Side-chain substitutions in a minibinder against ZapA

The target was the cell division protein ZapA from Pseudomonadota.

Target sequence: MKENRDGVTVTILGKEFMVACPEDERAALVAAAGYLDKKMREIQSTGKVIGTERTAVMAALNIAHELLDLRQRGGMAVDTVQKIKFLQTKIDAALRWDAQTRQ

Starting binder sequence: SSALKRFYRSLEMAESEEQGVLIAILFLTRALQNGGSEAEVEVFLAMLLAFLGGEEGYDIAIEALEDTKKDYPDVADDIQKLIEFVKKMKEEAS

The predicted pose of the binder on its target:
């Protein structure tokens, strides 16, 4: 198969990993990794979060909050908003546990 | 839906739970920036919870994925594969 690569290597907080990606989305995926990396470095600069995994999840929750606020102004369904907020609450609780036991 | 298939493939290539977390976050970020579906956002958040672990985390993630699967039949098969992935994570953790 010569039409797609198996993936692209991305770097986030100095960690490299492979992500499955068609060739025509490679640049967009690398750009998304850069945006995420920037948000993670901003969280680390506050000094309030320790550890790469915890920083990454906090960045994701912050990004999700910002972008979901924008999409909700466009008419997101109420039950979708509630499900997302429930999941965010459970992820936040898991982060507090993980900070105590995995670092 | 092609994002869900690529997500699953990326998880198969992951060498650690830490990579799984980073992959889930990257796909969530991509979906939110690029107008990804509500189903994709729900799935990536549920998978993130599964990777953070704990018995409660696996069960809540599976329940959330089952709910999303019912709401979005056009991607139900893709979501089912992720449900099975989380169930295997739960089994290996016990």
């Amino acid at each position: 198969m010569k039409e797609n690569r198996d993936g692209v290597t991305v770097t986030i907080l100095g960690k490299e990993f492979m992500v499955a990606c068609p060739e025509d989305e490679r640049a967009a995926l690398v750009a998304a990794a850069g945006y995420l990396d920037k948000k993670m470095r901003e969280i680390q600069s506050t000094g309030k979060v320790i550890g790469t995994e915890r920083t990454a999840v906090m960045a994701a929750l912050n990004i999700a909050h910002e972008l979901l606020d924008l999409r909700q102004r466009g008419g997101m369904a109420v039950d979708t908003v509630q499900k997302i907020k429930f999941l965010q609450t459970k992820i936040d609780a898991a982060l507090r546990w993980d900070a105590q036991t995995r670092q | 839906s092609s994002a869900l298939k690529r997500f699953y493939r990326s998880l198969e290539m992951a060498e650690s739970e830490e990579q799984g977390v980073l992959i889930a976050i990257l796909f969530l970020t991509r979906a939110l920036q690029n107008g990804g579906s509500e189903a994709e956002v729900e799935v990536f958040l549920a998978m993130l919870l599964a990777f953070l672990g704990g018995e409660e985390g696996y069960d809540i993630a599976i329940e959330a994925l089952e709910d999303t699967k019912k709401d979005y039949p056009d991607v139900a098969d893709d979501i089912q594969k992720l449900i099975e992935f989380v169930k295997k994570m739960k089994e290996e953790a016990s």

Every structure and every effect on binding described here was a computational prediction, not a measurement.

The first candidate carried L22V in helix 2 of the starting binder, which served as the initial reference. The original leucine lay against target F17. The substitution was a likely setback for predicted binding and was dropped. No reliable bound arrangement emerged, so the valine's contacts were unknown, but a shorter side chain may have lacked the reach to cover the aromatic ring.

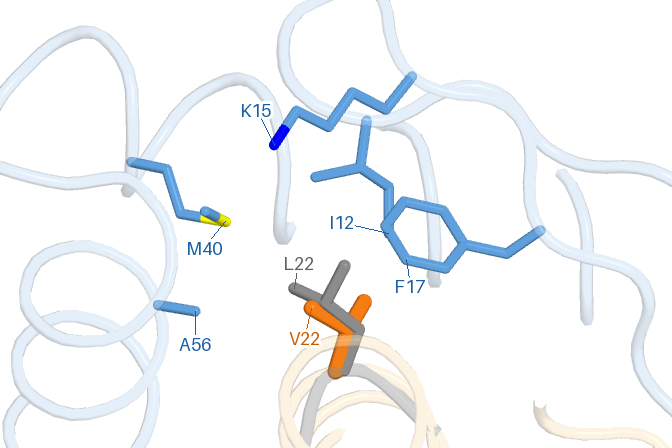
Binder substitution L22V, with the old side chain in gray, the new one in orange, and target I12, K15, F17, M40 and A56 in blue. Each close-up shows one of several predicted models, with close polar atoms joined by dashes; some don't hold up in repeat predictions, and the text doesn't count them.

In binder helix 4, I60L replaced an isoleucine that touched target F86 and K90. The mutant looked like a wash in the predictions, and the reference stood. Leucine kept K90 but lost F86, suggesting that the aromatic contact contributed little here.

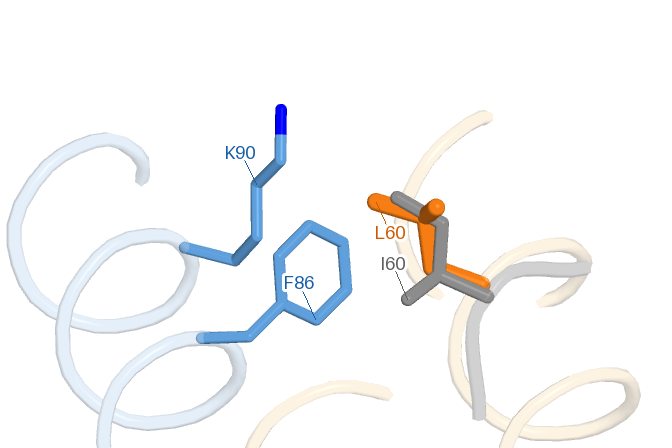
I60L beside target F86 and K90.

L32I changed a helix 2 leucine that rested on target I63, A64, L67 and L68. When it was introduced, predicted binding held steady, and it was not adopted. Isoleucine reached only I63 and L67. Binder V41 picked up target L67, while binder R6 lost target C21 and binder T29 lost target I63. This hydrophobic patch seemed to tolerate some rearrangement.

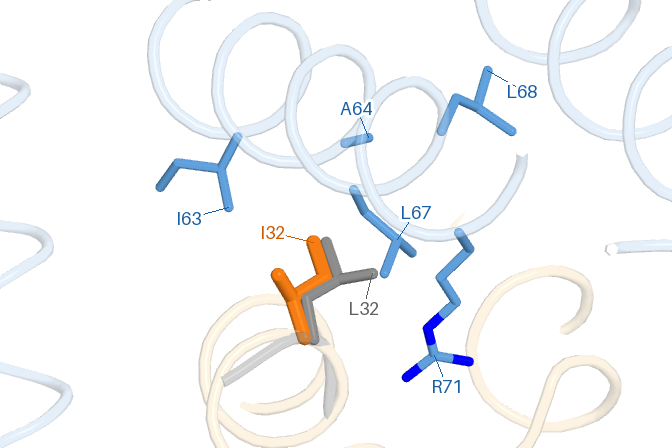
L32I among target I63, A64, L67, L68 and R71.

Q19F put an aromatic ring in helix 2, where glutamine had leaned on target F17. With this substitution, the binder's modelled hold was essentially unchanged, so glutamine stayed. Phenylalanine also met F17, and binder M13 lost target V19. Pairing the rings apparently offered no net advantage.

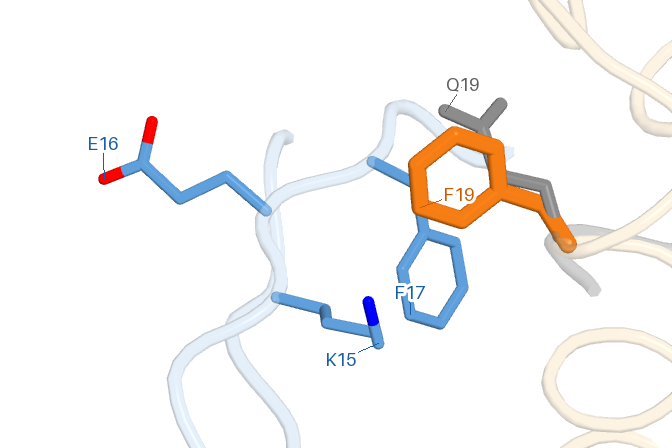
Q19F near target K15, E16 and F17.

In helix 3, L48I altered a leucine in contact with target V57 and I91. It was a likely improvement in computed binding and became the reference. Isoleucine touched the same residues. Elsewhere, binder R9 lost its salt bridge to target D6, and binder T29 and E38 parted from target I63 and M76, respectively. These contacts did not explain the gain.

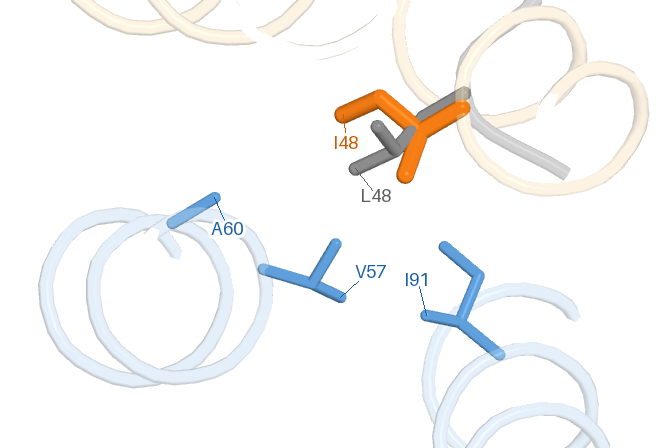
L48I with target V57, A60 and I91.

V21L, made on the L48I background, lengthened a helix 2 side chain that touched target E53. Honestly, this mutant looked like a large improvement in the predictions, and it took over as the reference. Leucine retained E53 and extended to target V57. Binder T29 regained target I63, although binder E18 lost a hydrogen bond to target T52 and binder L52 lost target L95. The added reach probably let leucine bury hydrophobic surface that valine had left uncovered.

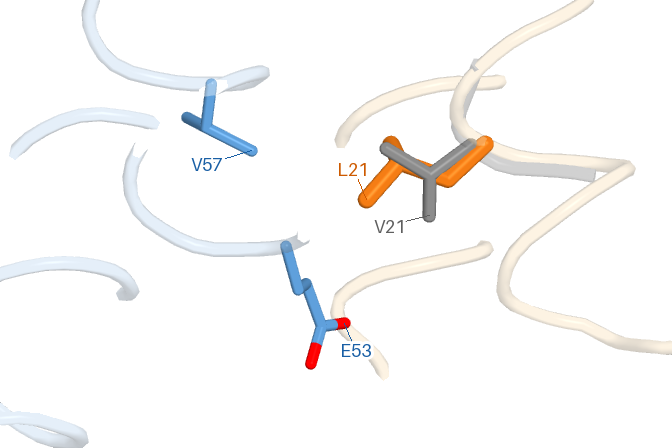
V21L beside target E53 and V57.

L49Q placed a polar amide in helix 3, where leucine had nestled against target K90 and I91. Once it was introduced, predicted binding was far looser, and it was rejected. The complex could not be modelled with confidence, leaving no contacts to interpret. Plausibly, glutamine was a poor match for I91 and the hydrocarbon stem of K90, since burying an amide without hydrogen-bond partners is costly.

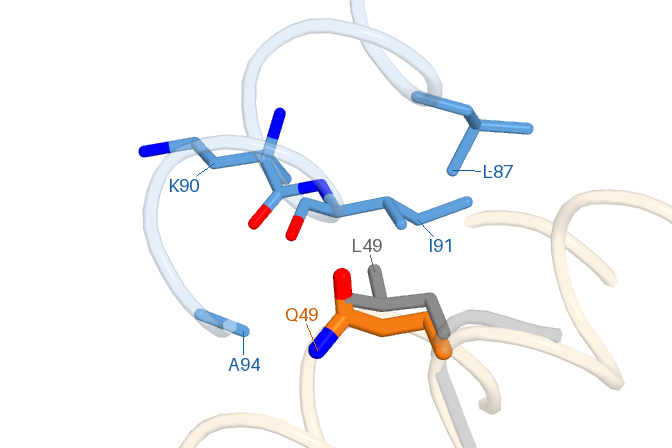
L49Q among target L87, K90, I91 and A94.

D67L exchanged a helix 4 aspartate, which formed a salt bridge with target K83, for leucine. With D67L, the binder's computed hold loosened, and the reference kept its aspartate. Leucine found no consistent partner on the target, so the substitution seemed to give up a charge pair without gaining any packing.

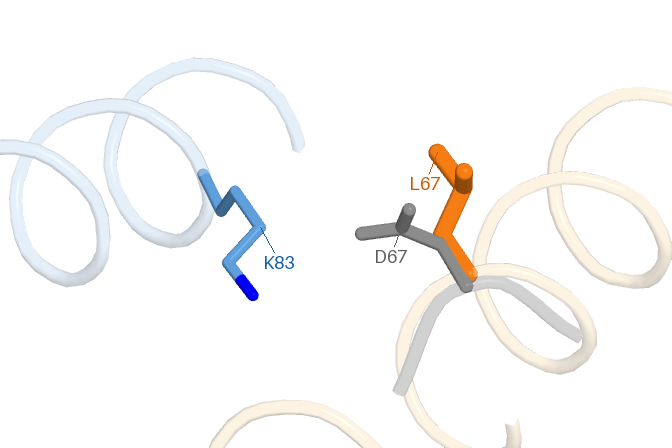
D67L near target K83.

In helix 1, R6S shortened an arginine that lay along target A20 and P22. It was a likely improvement in predicted binding and joined L48I and V21L in the reference. Serine only grazed target A20, C21, P22 and E25. However, binder S2 gained a hydrogen bond to target E25, binder L26 met target V19, and binder F27 met target L29. Binder M13 lost target A20, binder T29 lost target Y35, and binder R30 lost its salt bridge to E25. Removing the bulky arginine may have let its neighbors settle more favorably.

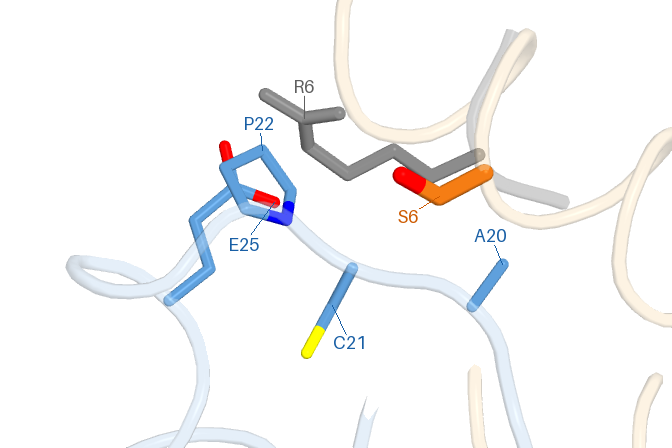
R6S with target A20, C21, P22 and E25.

T68Q replaced a helix 4 threonine that was hydrogen-bonded to target K83. The mutant looked about even with the reference in the predictions and was set aside. Glutamine merely brushed target L87, while binder E42 traded its packing and salt bridge with K83 for contact with target I84. The new packing may have offset the lost polar interactions.

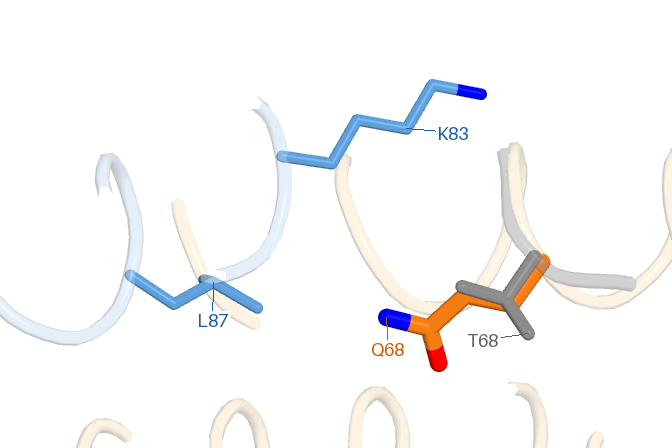
T68Q near target K83 and L87.

I25M changed a helix 2 isoleucine seated among target L36, A56, V57 and A60. Introducing it gave looser predicted binding, so isoleucine stayed. Methionine kept L36, A56 and A60 but touched target A59 in place of V57. Binder L21 also left V57, for A56, and binder L26 and T29 lost target V10 and I63, respectively. Despite new contacts from binder M13 to target A20 and binder E18 to target K15, the longer, more flexible chain probably disturbed the central packing.

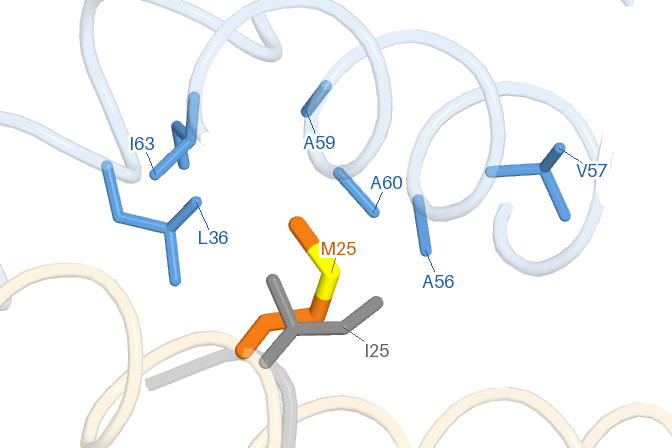
I25M among target L36, A56, V57, A59, A60 and I63.

L45Y put tyrosine in helix 3, where leucine touched target I84, L87 and I91. With L45Y, the modelled hold on the target weakened, and the candidate was dropped. Tyrosine kept I84 and L87, reached target L68 and Q88, and hydrogen-bonded to the latter, but lost I91. Binder E38 gained contacts with target M76 and A77, and binder E42 with target T80, while binder L32 lost target I63. The larger, more polar ring may have fitted this hydrophobic site poorly, at a cost that new hydrogen bonds did not repay.

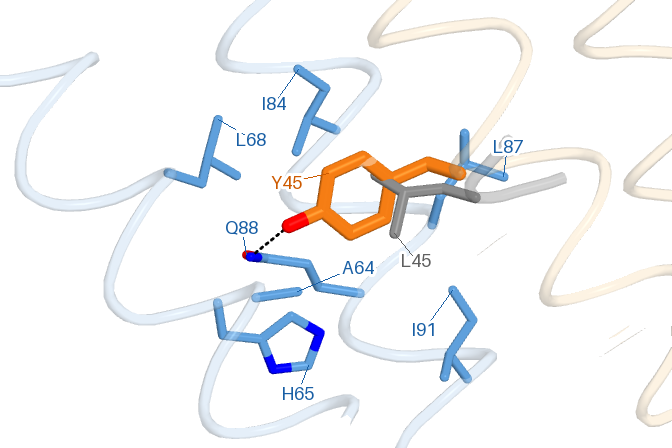
L45Y with target L68, I84, L87, Q88 and I91.

I60L was then tried on the updated reference, where the helix 4 isoleucine still touched target F86 and K90. It was again a likely wash for predicted binding and was not kept. As before, leucine contacted only K90, reinforcing the inference that F86 was dispensable to this position.

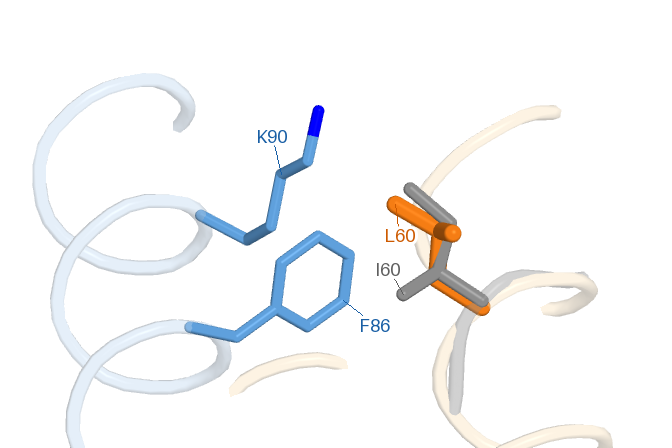
I60L alongside target F86 and K90.

L26I moved the branch point of a helix 2 side chain that touched target V10, V19, L29, A32 and A33. This mutant looked like a step forward in the predictions and became the reference. Isoleucine kept A33 but otherwise turned to I12 and F17 on the target's strands. Binder L22 gained target I12, binder T29 regained target Y35, and binder E38 regained target M76. Binder I25 lost target V57, binder L32 lost target I63, and binder A31 lost a backbone hydrogen bond to target R71. A better fit around I12 and F17 may have outweighed those losses.

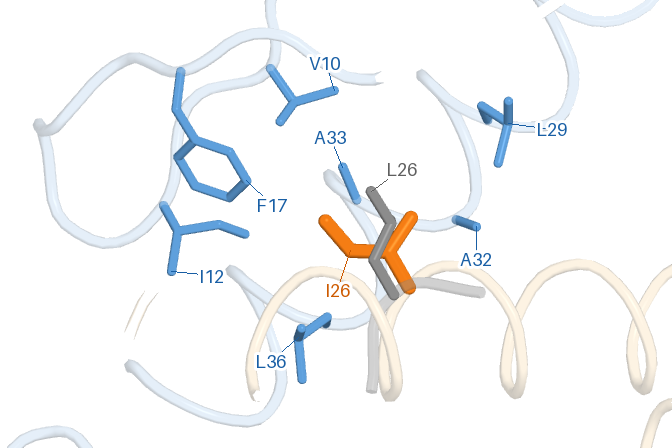
L26I among target V10, I12, F17, L29, A32, A33 and L36.

A3P placed proline near the start of helix 1, where alanine had no lasting contact with the target. When it was introduced, computed binding stayed level, and alanine was retained. Proline skimmed target E25, and binder S6 gained contact with target C21 and a hydrogen bond to E25. Proline is often tolerated in a helix's first turn, and these peripheral contacts apparently added little.

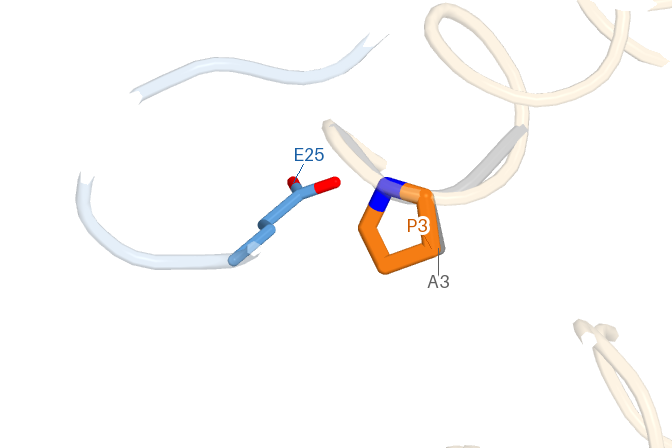
A3P near target E25.

L49F enlarged the helix 3 leucine that lay against target K90 and I91. With phenylalanine there, the predicted hold loosened, and the reference stood. The ring touched target L87 instead, while binder E38 lost its packing and hydrogen bond with target T80 and binder V41 lost target I84. Together with L49Q, this suggested that the site depended on leucine's shape as well as its hydrophobicity.

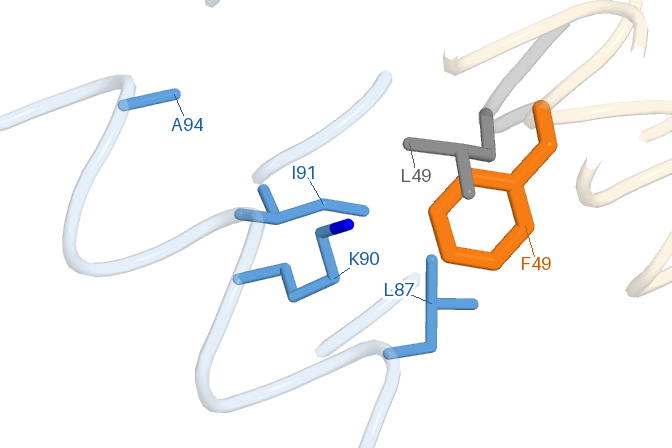
L49F among target L87, K90, I91 and A94.

E42L replaced a helix 3 glutamate that lay against target K83 and formed a salt bridge with it. The substitution was likely neutral for computed binding and was not carried forward. Leucine touched K83 and target I84, so hydrophobic contact may have compensated for the missing charge, an exchange that leucine at binder position 67 had not achieved.

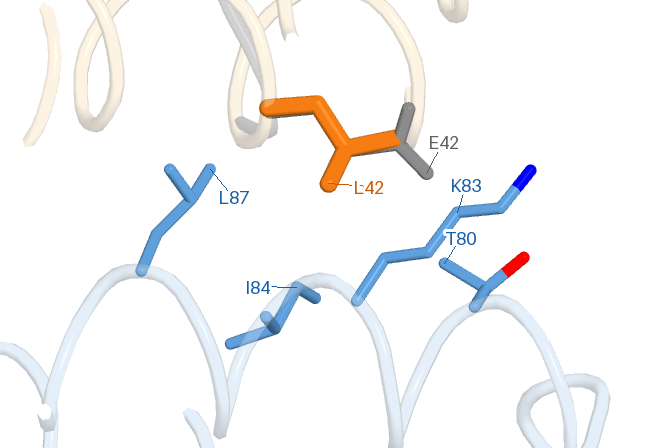
E42L with target T80, K83, I84 and L87.

Q33L changed a helix 2 glutamine that made only glancing contact with target A31, A32, Y35 and L67. Honestly, the mutant looked like a wash in the predictions, and glutamine stayed. Leucine settled against Y35 and L67, and binder L32 regained target I63, but binder E38 lost its hydrogen bond to target T80. The changes may have roughly cancelled.

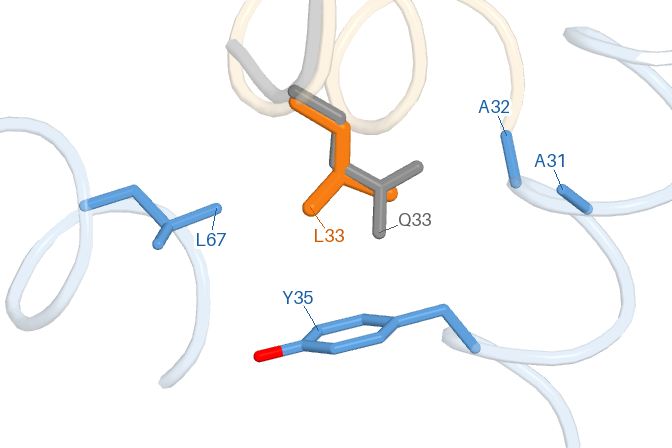
Q33L near target A31, A32, Y35 and L67.

The best design overall combined R6S, V21L, L26I and L48I. Its predicted binding was far better than that of the starting binder, and its interface was modelled with confidence.

Final binder sequence: SSALKSFYRSLEMAESEEQGLLIAIIFLTRALQNGGSEAEVEVFLAMILAFLGGEEGYDIAIEALEDTKKDYPDVADDIQKLIEFVKKMKEEAS

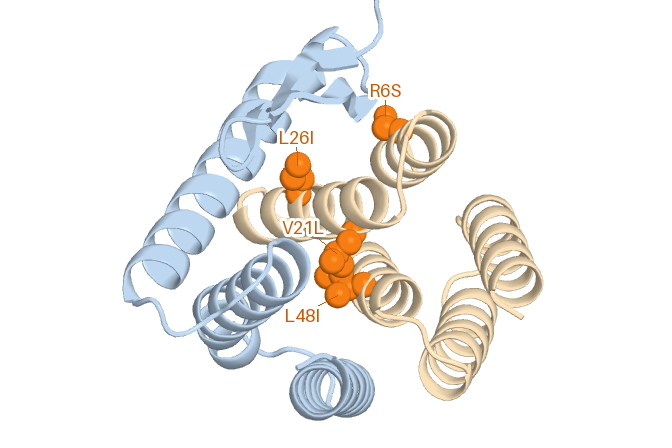
The whole final complex, with the target in pale blue, the binder in pale orange, and the side chains that differ from the start as orange spheres.

The predictions favored a binder that presented closely fitted aliphatic side chains from helices 2 and 3. In helix 2, that meant L21 reaching target E53 and V57, L22 and I26 covering target I12 and F17, and I25 sitting among target L36, A56 and A60. In helix 3, L45, I48 and L49 converged on target I91, with L45 also covering target I84 and L87. Branching mattered: isoleucine was preferred at binder positions 26 and 48, whereas either isomer served at 32 and 60.

Around this core, the predictions favored a small serine over arginine at binder position 6 and an acidic residue at 67 facing target K83. Binder positions 3, 19, 33, 42 and 68 accepted the alternatives tried without benefit. The changes to avoid in the binder were shortening L22, putting methionine at 25, placing aromatic rings at 45 or 49, swapping the charge at 67 for leucine and, above all, putting polar glutamine at 49.